Interviewer: The site on this bacterial four helix bundle protein mixes exposed hydrocarbon with acidic and basic side chains. How can a nanobody cover the greasy parts without burying an unpaired charge?

The target sequence is: MGNYKELIVWQKSVDLVTDIYSCTKNFPKEELYSLTSQIRRSSISIPSNIAEGHSRRSQIDYLQFLKIARGSCAEFETQLIISKNLNYLNTDEFDHLSKKSEEIAKMLNALITKLQTNS

The starting nanobody is: QVQLVESGGGLVQAGDSLRLSCAASGRASSNTMNGWFRQALGKEREFVAVIIEGTGNTYYTDSVKGRFTISRDNAKNTVYLQMNSLKPEDTAVYYCARPGPGSVGGIPDVEAYAYWGQGTQVTVSS

Designer: Structures and outcomes here are all computed, with nothing measured in a lab. Numbering is sequential along each chain, not an antibody scheme. At the start, the binder's CDR3 makes backbone hydrogen bonds to the target's Glu6 and Ile8 and rests against Ala110, Leu111 and Lys114, while CDR2 meets Gln11 and Asp15. Each mutant is compared with the baseline, the leading design at that point.

Interviewer: Take Asn31Tyr in CDR1 with Gly54Asn in CDR2. The old residues graze the target's Lys12 and Asp15, respectively.

Designer: Predicted affinity falls. Tyr31 finds no lasting partner. Asn54 leans on Asp15, but the binder's Thr55 loses its backbone hydrogen bond there, perhaps because the turn needs glycine's flexibility.

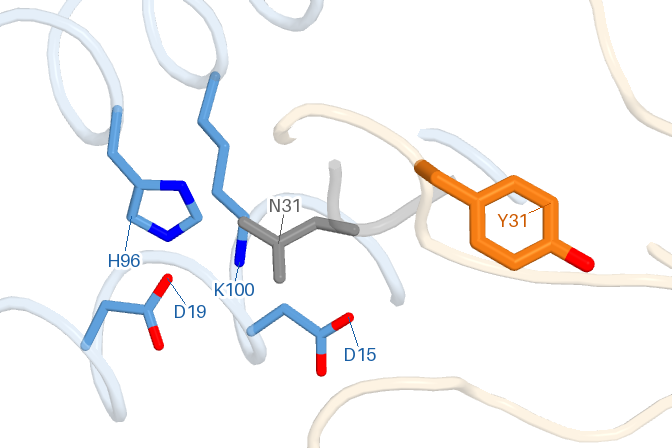
Asn31Tyr is shown with the old side chain gray, the new one orange, and target residues Asp15, Asp19, His96 and Lys100 blue. Throughout, dashed lines are the polar contacts of just the one model drawn; the text counts only contacts that most of the models share.

Interviewer: What about Thr55Gln with Pro108Ser in CDR3? Thr55 has that bond to Asp15, and Pro108 lies against the target's Glu6.

Designer: The predicted effect is positive, and this becomes the baseline. Gln55 reaches the target's Thr18, Ser108 hydrogen-bonds to Glu6, and the binder's Glu53 gains a salt bridge with target Lys12. These polar pairings may outweigh some lost packing against Gln11 and Ile8, though neither change can be credited alone.

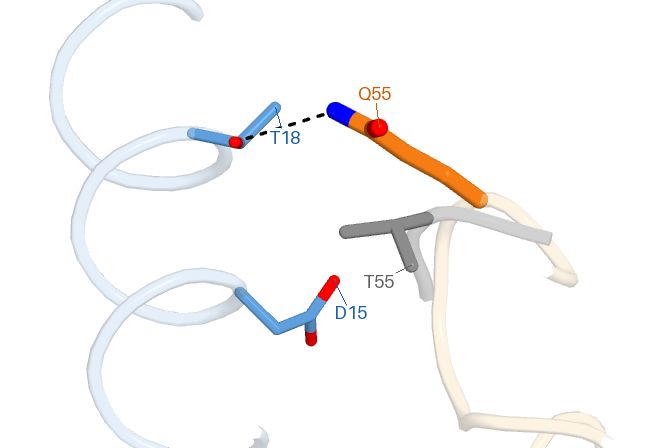
Thr55Gln is shown with target Asp15 and Thr18.

Interviewer: And Ser103Val with Gly105Phe, both in CDR3? Ser103 brushes the target's Ile8 and Met107, and Gly105 bonds to Ile8, backbone to backbone.

Designer: Predicted affinity drops sharply, and no reliable binding arrangement emerges. Where backbones approach so closely, there may be no room for a ring.

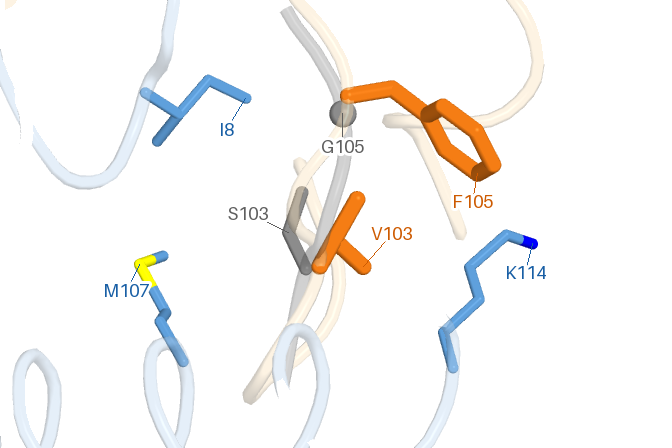
Gly105Phe and Ser103Val are shown with target Ile8, Met107 and Lys114.

Interviewer: How do Ser108Asn and Tyr113Asn fare? The serine bonds to Glu6, while the CDR3 tyrosine now has no consistent target contact.

Designer: The pair is predicted to destabilize the complex. Asn108 only skims Glu6, and Asn113 stays unengaged. The missing hydrogen bond may matter, or Tyr113 may support the loop.

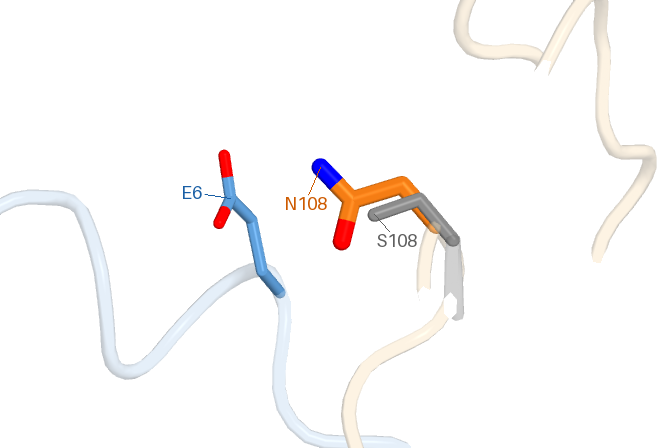
Ser108Asn is shown with target Glu6.

Interviewer: Consider Ser103Ile with Gly106Lys. Ser103 sits by Ile8 and Met107, and Gly106 lightly touches the target's Glu6, Leu7 and Ile8.

Designer: Predicted affinity decreases. Lys106 forms a salt bridge with Glu6, and Ile103 just brushes Met107. However, the binder's Val104, Ile107 and Ser108 each lose a contact, suggesting that the loop shifts at a cost the bridge cannot repay.

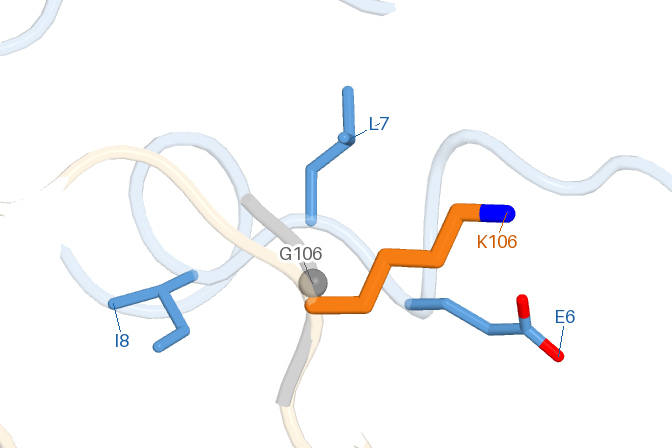
Gly106Lys is shown with target Glu6, Leu7 and Ile8.

Interviewer: What of Gly102Met with Ile107Met in CDR3? Gly102 skims the target's Lys106, Met107 and Ala110. Ile107 bonds to the Glu6 backbone and rests on Glu6 and Ile8.

Designer: Predicted affinity is essentially unchanged, so the baseline stays. The binder's Met102 meets Lys106, and its Met107 keeps the Glu6 contacts but leaves Ile8. Glu53 also loses its salt bridge, so gains and losses may cancel.

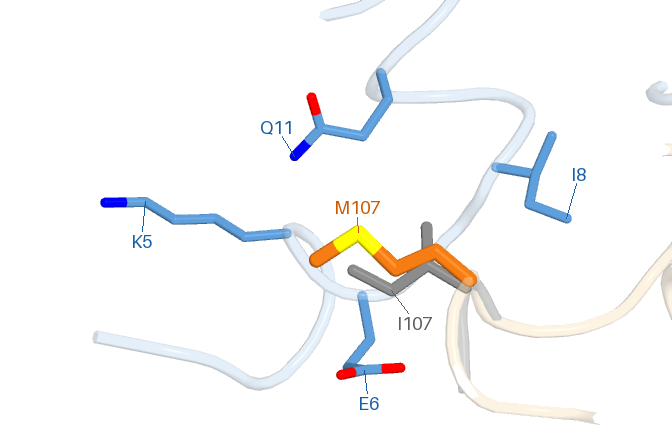
Ile107Met is shown with target Lys5, Glu6, Ile8 and Gln11.

Interviewer: And Gly102Leu with Ile107Phe, replacing the same residues?

Designer: Predicted affinity rises, and both changes enter the baseline. Leu102 settles against the target's Lys106 and Ala110, while Phe107 keeps the backbone bond and packing at Glu6. Lysine and glutamate have hydrocarbon stems, so covering them with nonpolar groups plausibly helps. Each change's share is unknown.

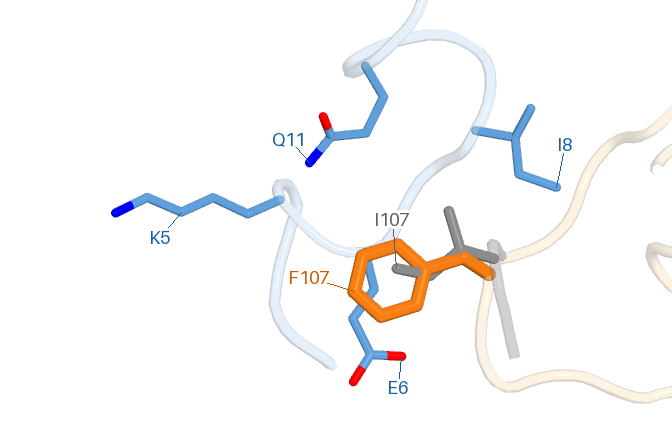
Ile107Phe is shown with target Lys5, Glu6, Ile8 and Gln11.

Interviewer: Now Val104Ile with Phe107Val. Val104 nestles against the target's Ala110, Leu111 and Lys114, and Phe107 covers Glu6.

Designer: The predicted effect is negative. Ile104 keeps the same partners. Val107 retains the backbone bond, but its packing moves to the target's Met1 and Ile8. Uncovering Glu6 may be the cost, despite new hydrogen bonds elsewhere.

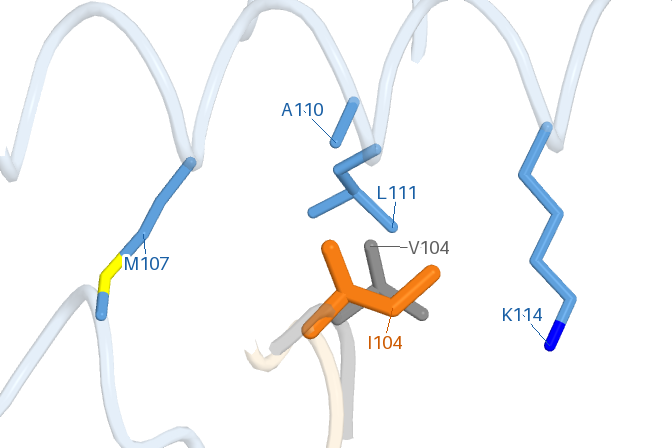
Val104Ile is shown with target Met107, Ala110, Leu111 and Lys114.

Interviewer: What happens with Thr32Ser and Gly106Thr? Thr32, in CDR1, has no regular target partner, and Gly106 skirts Glu6, Leu7 and Ile8.

Designer: The predicted effect is neutral, and neither change is kept. Ser32 remains unengaged. Thr106 fits against Glu6 and Leu7, and the binder's Asp109 no longer sits near the like charge of Glu6. Losing the Ser108 hydrogen bond may offset those gains.

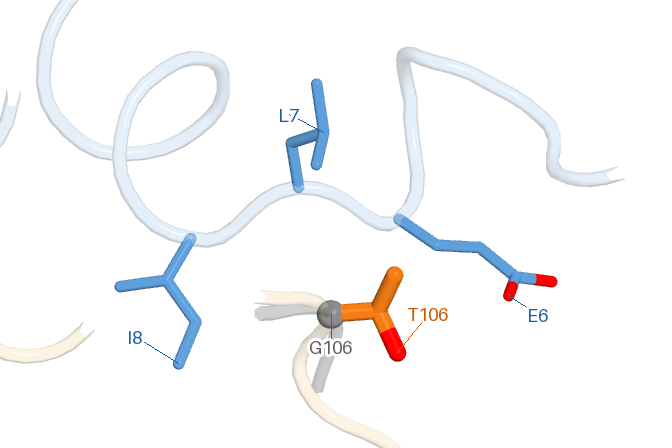
Gly106Thr is shown with target Glu6, Leu7 and Ile8.

Interviewer: Take Ile52Tyr in CDR2 with Val104Gln. Ile52 rests on the target's Gln11, and Val104 on the patch around Leu111.

Designer: Predicted affinity falls. Gln104 stays on the patch and bonds to the Ala110 backbone. Tyr52 lies against Lys12 and Asp15, bonding to the latter, while Glu53 loses its salt bridge. The new hydrogen bonds may not repay that loss and the cost of drawing an amide out of water.

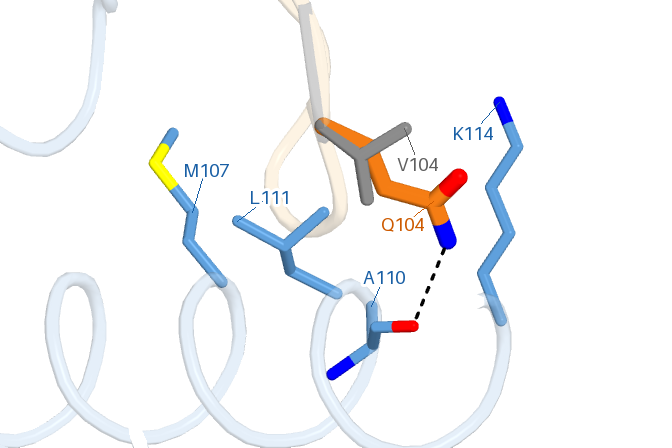
Val104Gln is shown with target Met107, Ala110, Leu111 and Lys114.

Interviewer: How about Met33Arg in CDR1 with Gly100Asp in CDR3? Met33 presses on the target's Ile8, and Gly100 grazes its Met107.

Designer: The predicted effect is strongly negative, leaving the nanobody without a dependable placement. Both changes put charge beside nonpolar residues, which probably compensate poorly for lost water.

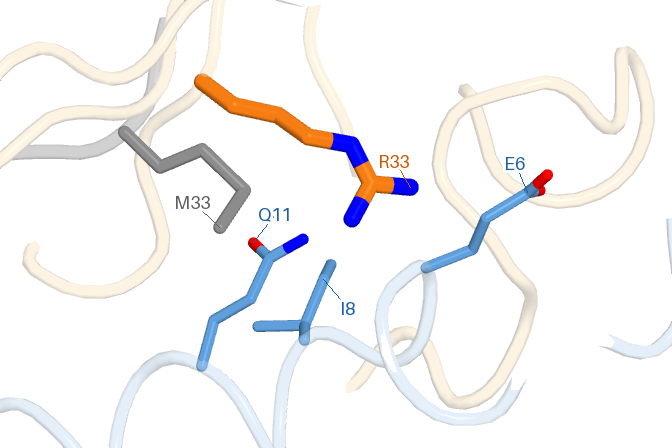
Met33Arg is shown with target Glu6, Ile8 and Gln11.

Interviewer: And Phe107Tyr with Ala112Arg? Phe107 holds Glu6, while Ala112, in CDR3, lightly touches Ile8.

Designer: This mutant is predicted to destabilize the complex severely, and its position becomes uncertain. A bulky charge near Ile8 is a plausible cause, although tyrosine's hydroxyl cannot be cleared.

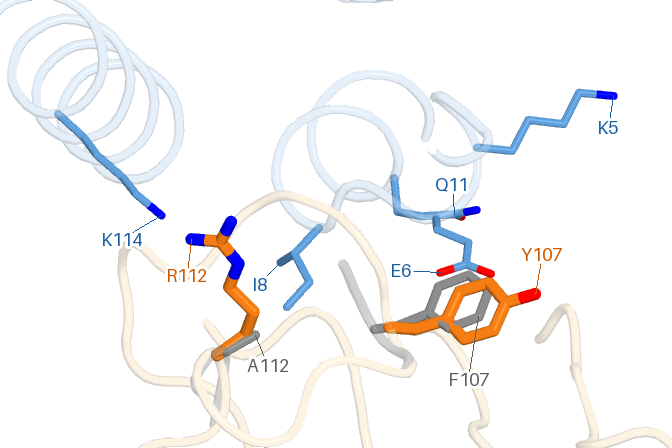
Phe107Tyr and Ala112Arg, laid onto the baseline's pose, are shown with target Lys5, Glu6, Ile8, Gln11 and Lys114.

Interviewer: Consider Glu53Asp with Ser103Asp. Glu53 pairs with the target's Lys12, close to acidic Asp15, and Ser103 borders Ile8 and Met107.

Designer: Predicted affinity decreases greatly. Asp53 loses the bridge, perhaps being too short, and only brushes Asp15. Asp103 puts charge by the same nonpolar neighbours, and the binder's Val104 slips off Ala110 and Lys114.

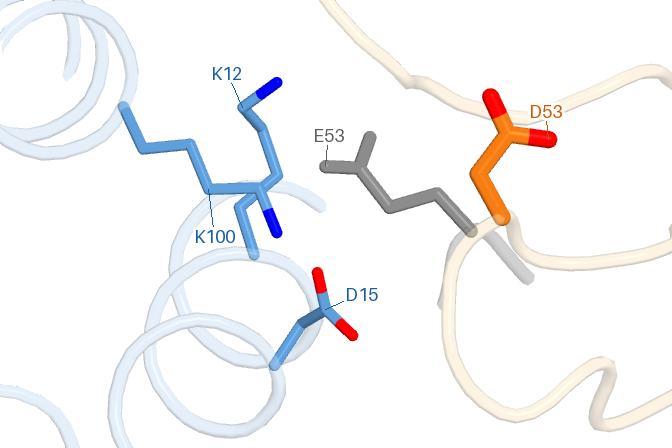
Glu53Asp is shown with target Lys12, Asp15 and Lys100.

Interviewer: What about Glu53Trp with Phe107Pro, at the residues holding Lys12 and Glu6?

Designer: Predicted affinity falls steeply, with no trustworthy complex to inspect. Tryptophan cannot form a salt bridge and proline has no backbone NH to donate, so both attachments may suffer.

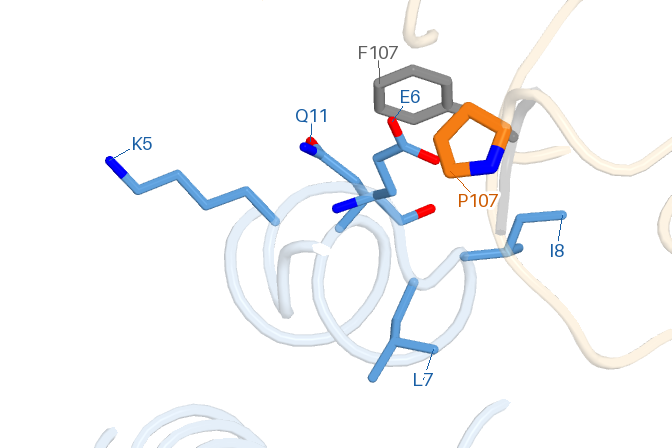
Phe107Pro, laid onto the baseline's pose, is shown with target Lys5, Glu6, Leu7, Ile8 and Gln11.

Interviewer: Take Gln55His with Ser103Tyr. Gln55 now only skims the target's Asp15 and Thr18, as Ser103 does Ile8 and Met107.

Designer: The predicted effect is large and negative. His55 bonds to Gln11 and leans on Asp15, but the Glu53 bridge disappears, and Tyr103 gains no firm contact. The bridge also vanishes in the neutral methionine mutant, so these contacts don't fully explain the drop.

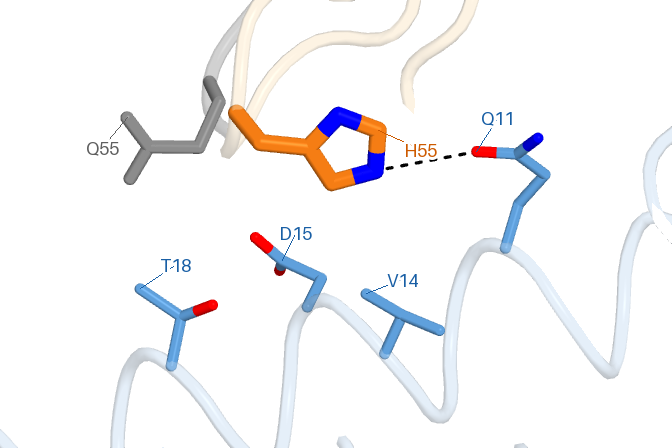
Gln55His is shown with target Gln11, Val14, Asp15 and Thr18.

Interviewer: And Ser103Asp, by Ile8 and Met107 again, with Phe107Asn at the Glu6 contact?

Designer: Predicted affinity decreases sharply, and no convincing arrangement remains. The other Asp103 mutant still docks, so losing the nonpolar ring at 107 probably adds to the damage.

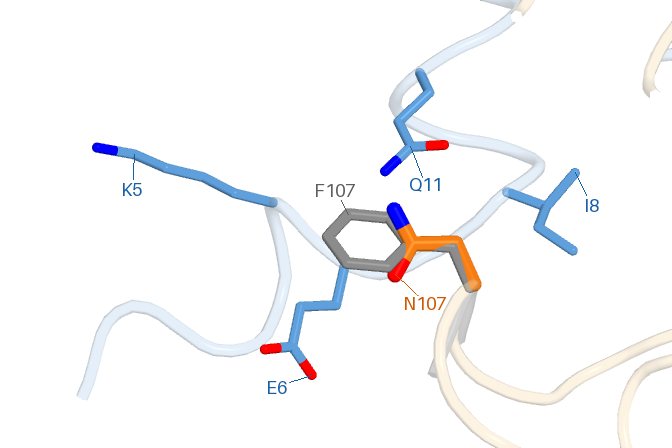
Phe107Asn is shown with target Lys5, Glu6, Ile8 and Gln11.

Interviewer: How do Pro101Leu and Ala112Phe fare in CDR3? Pro101 grazes the target's Glu103, Lys106 and Met107, and Ala112 grazes Ile8.

Designer: They are predicted to destabilize the complex badly, leaving its geometry unresolved. Proline may brace the loop, and position 112 may lack room for a large side chain.

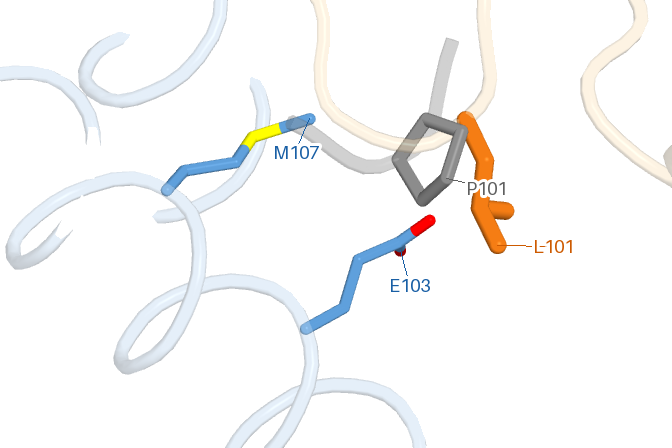
Pro101Leu is shown with target Glu103 and Met107.

Interviewer: What of Ile52Tyr with Glu53Pro, where the old residues meet Gln11 and Lys12?

Designer: Predicted affinity falls a long way. Tyr52 stays on Gln11 and the binder's Tyr59 gains a hydrogen bond there, but Pro53 merely brushes Asp15. Losing the charge pair while constraining the CDR2 backbone may be responsible.

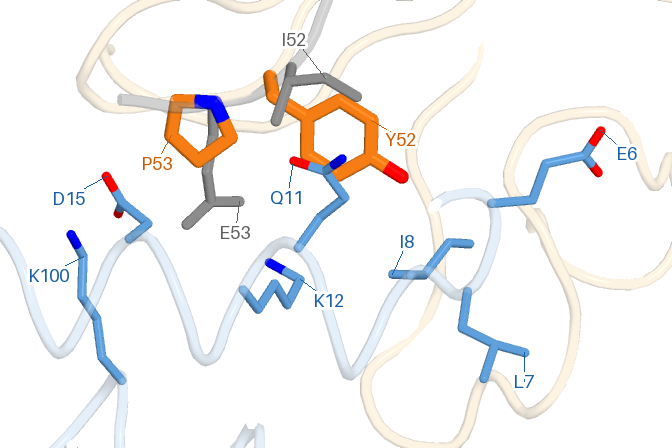
Glu53Pro and Ile52Tyr are shown with target Glu6, Ile8, Gln11, Lys12 and Asp15.

Interviewer: Which design comes out ahead overall?

Designer: The one carrying Thr55Gln, Pro108Ser, Gly102Leu and Ile107Phe. Its predicted affinity is far above the start's, though the modelled interface is only moderately certain.

Its sequence is: QVQLVESGGGLVQAGDSLRLSCAASGRASSNTMNGWFRQALGKEREFVAVIIEGQGNTYYTDSVKGRFTISRDNAKNTVYLQMNSLKPEDTAVYYCARPGPLSVGGFSDVEAYAYWGQGTQVTVSS

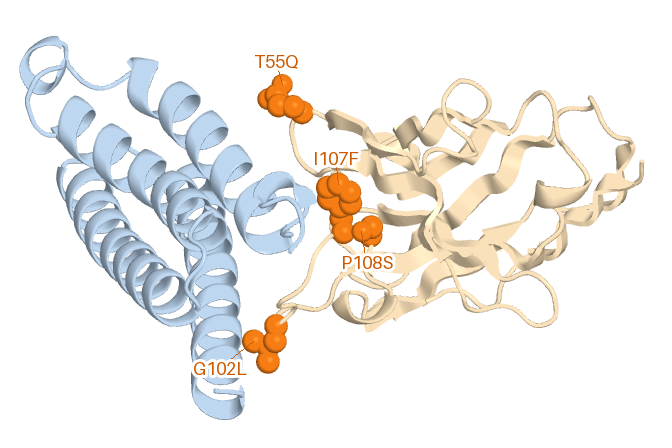
The final complex has the target pale blue, the binder pale orange, and side chains that differ from the start as orange spheres.

Interviewer: So what does this target want from a binder?

Designer: The predictions favor a CDR3 whose Gly105 and Phe107 bond to the backbone of the target's Ile8 and Glu6, with the ring and Ser108's hydroxyl also engaging Glu6. They favor nonpolar cover from Met33 and Pro99 over Ile8, Leu102 over Lys106 and Ala110, and Val104 over Ala110, Leu111 and Lys114. In CDR2, they favor Ile52 against Gln11 and a glutamate at 53 long enough to reach Lys12.

They disfavor new charge beside the target's Ile8 and Met107, extra bulk at binder positions 103, 105 and 112, and proline at 53 or 107. Because every mutant pairs two changes, these preferences remain inferences, and an added hydrogen bond or salt bridge does not by itself ensure higher predicted affinity.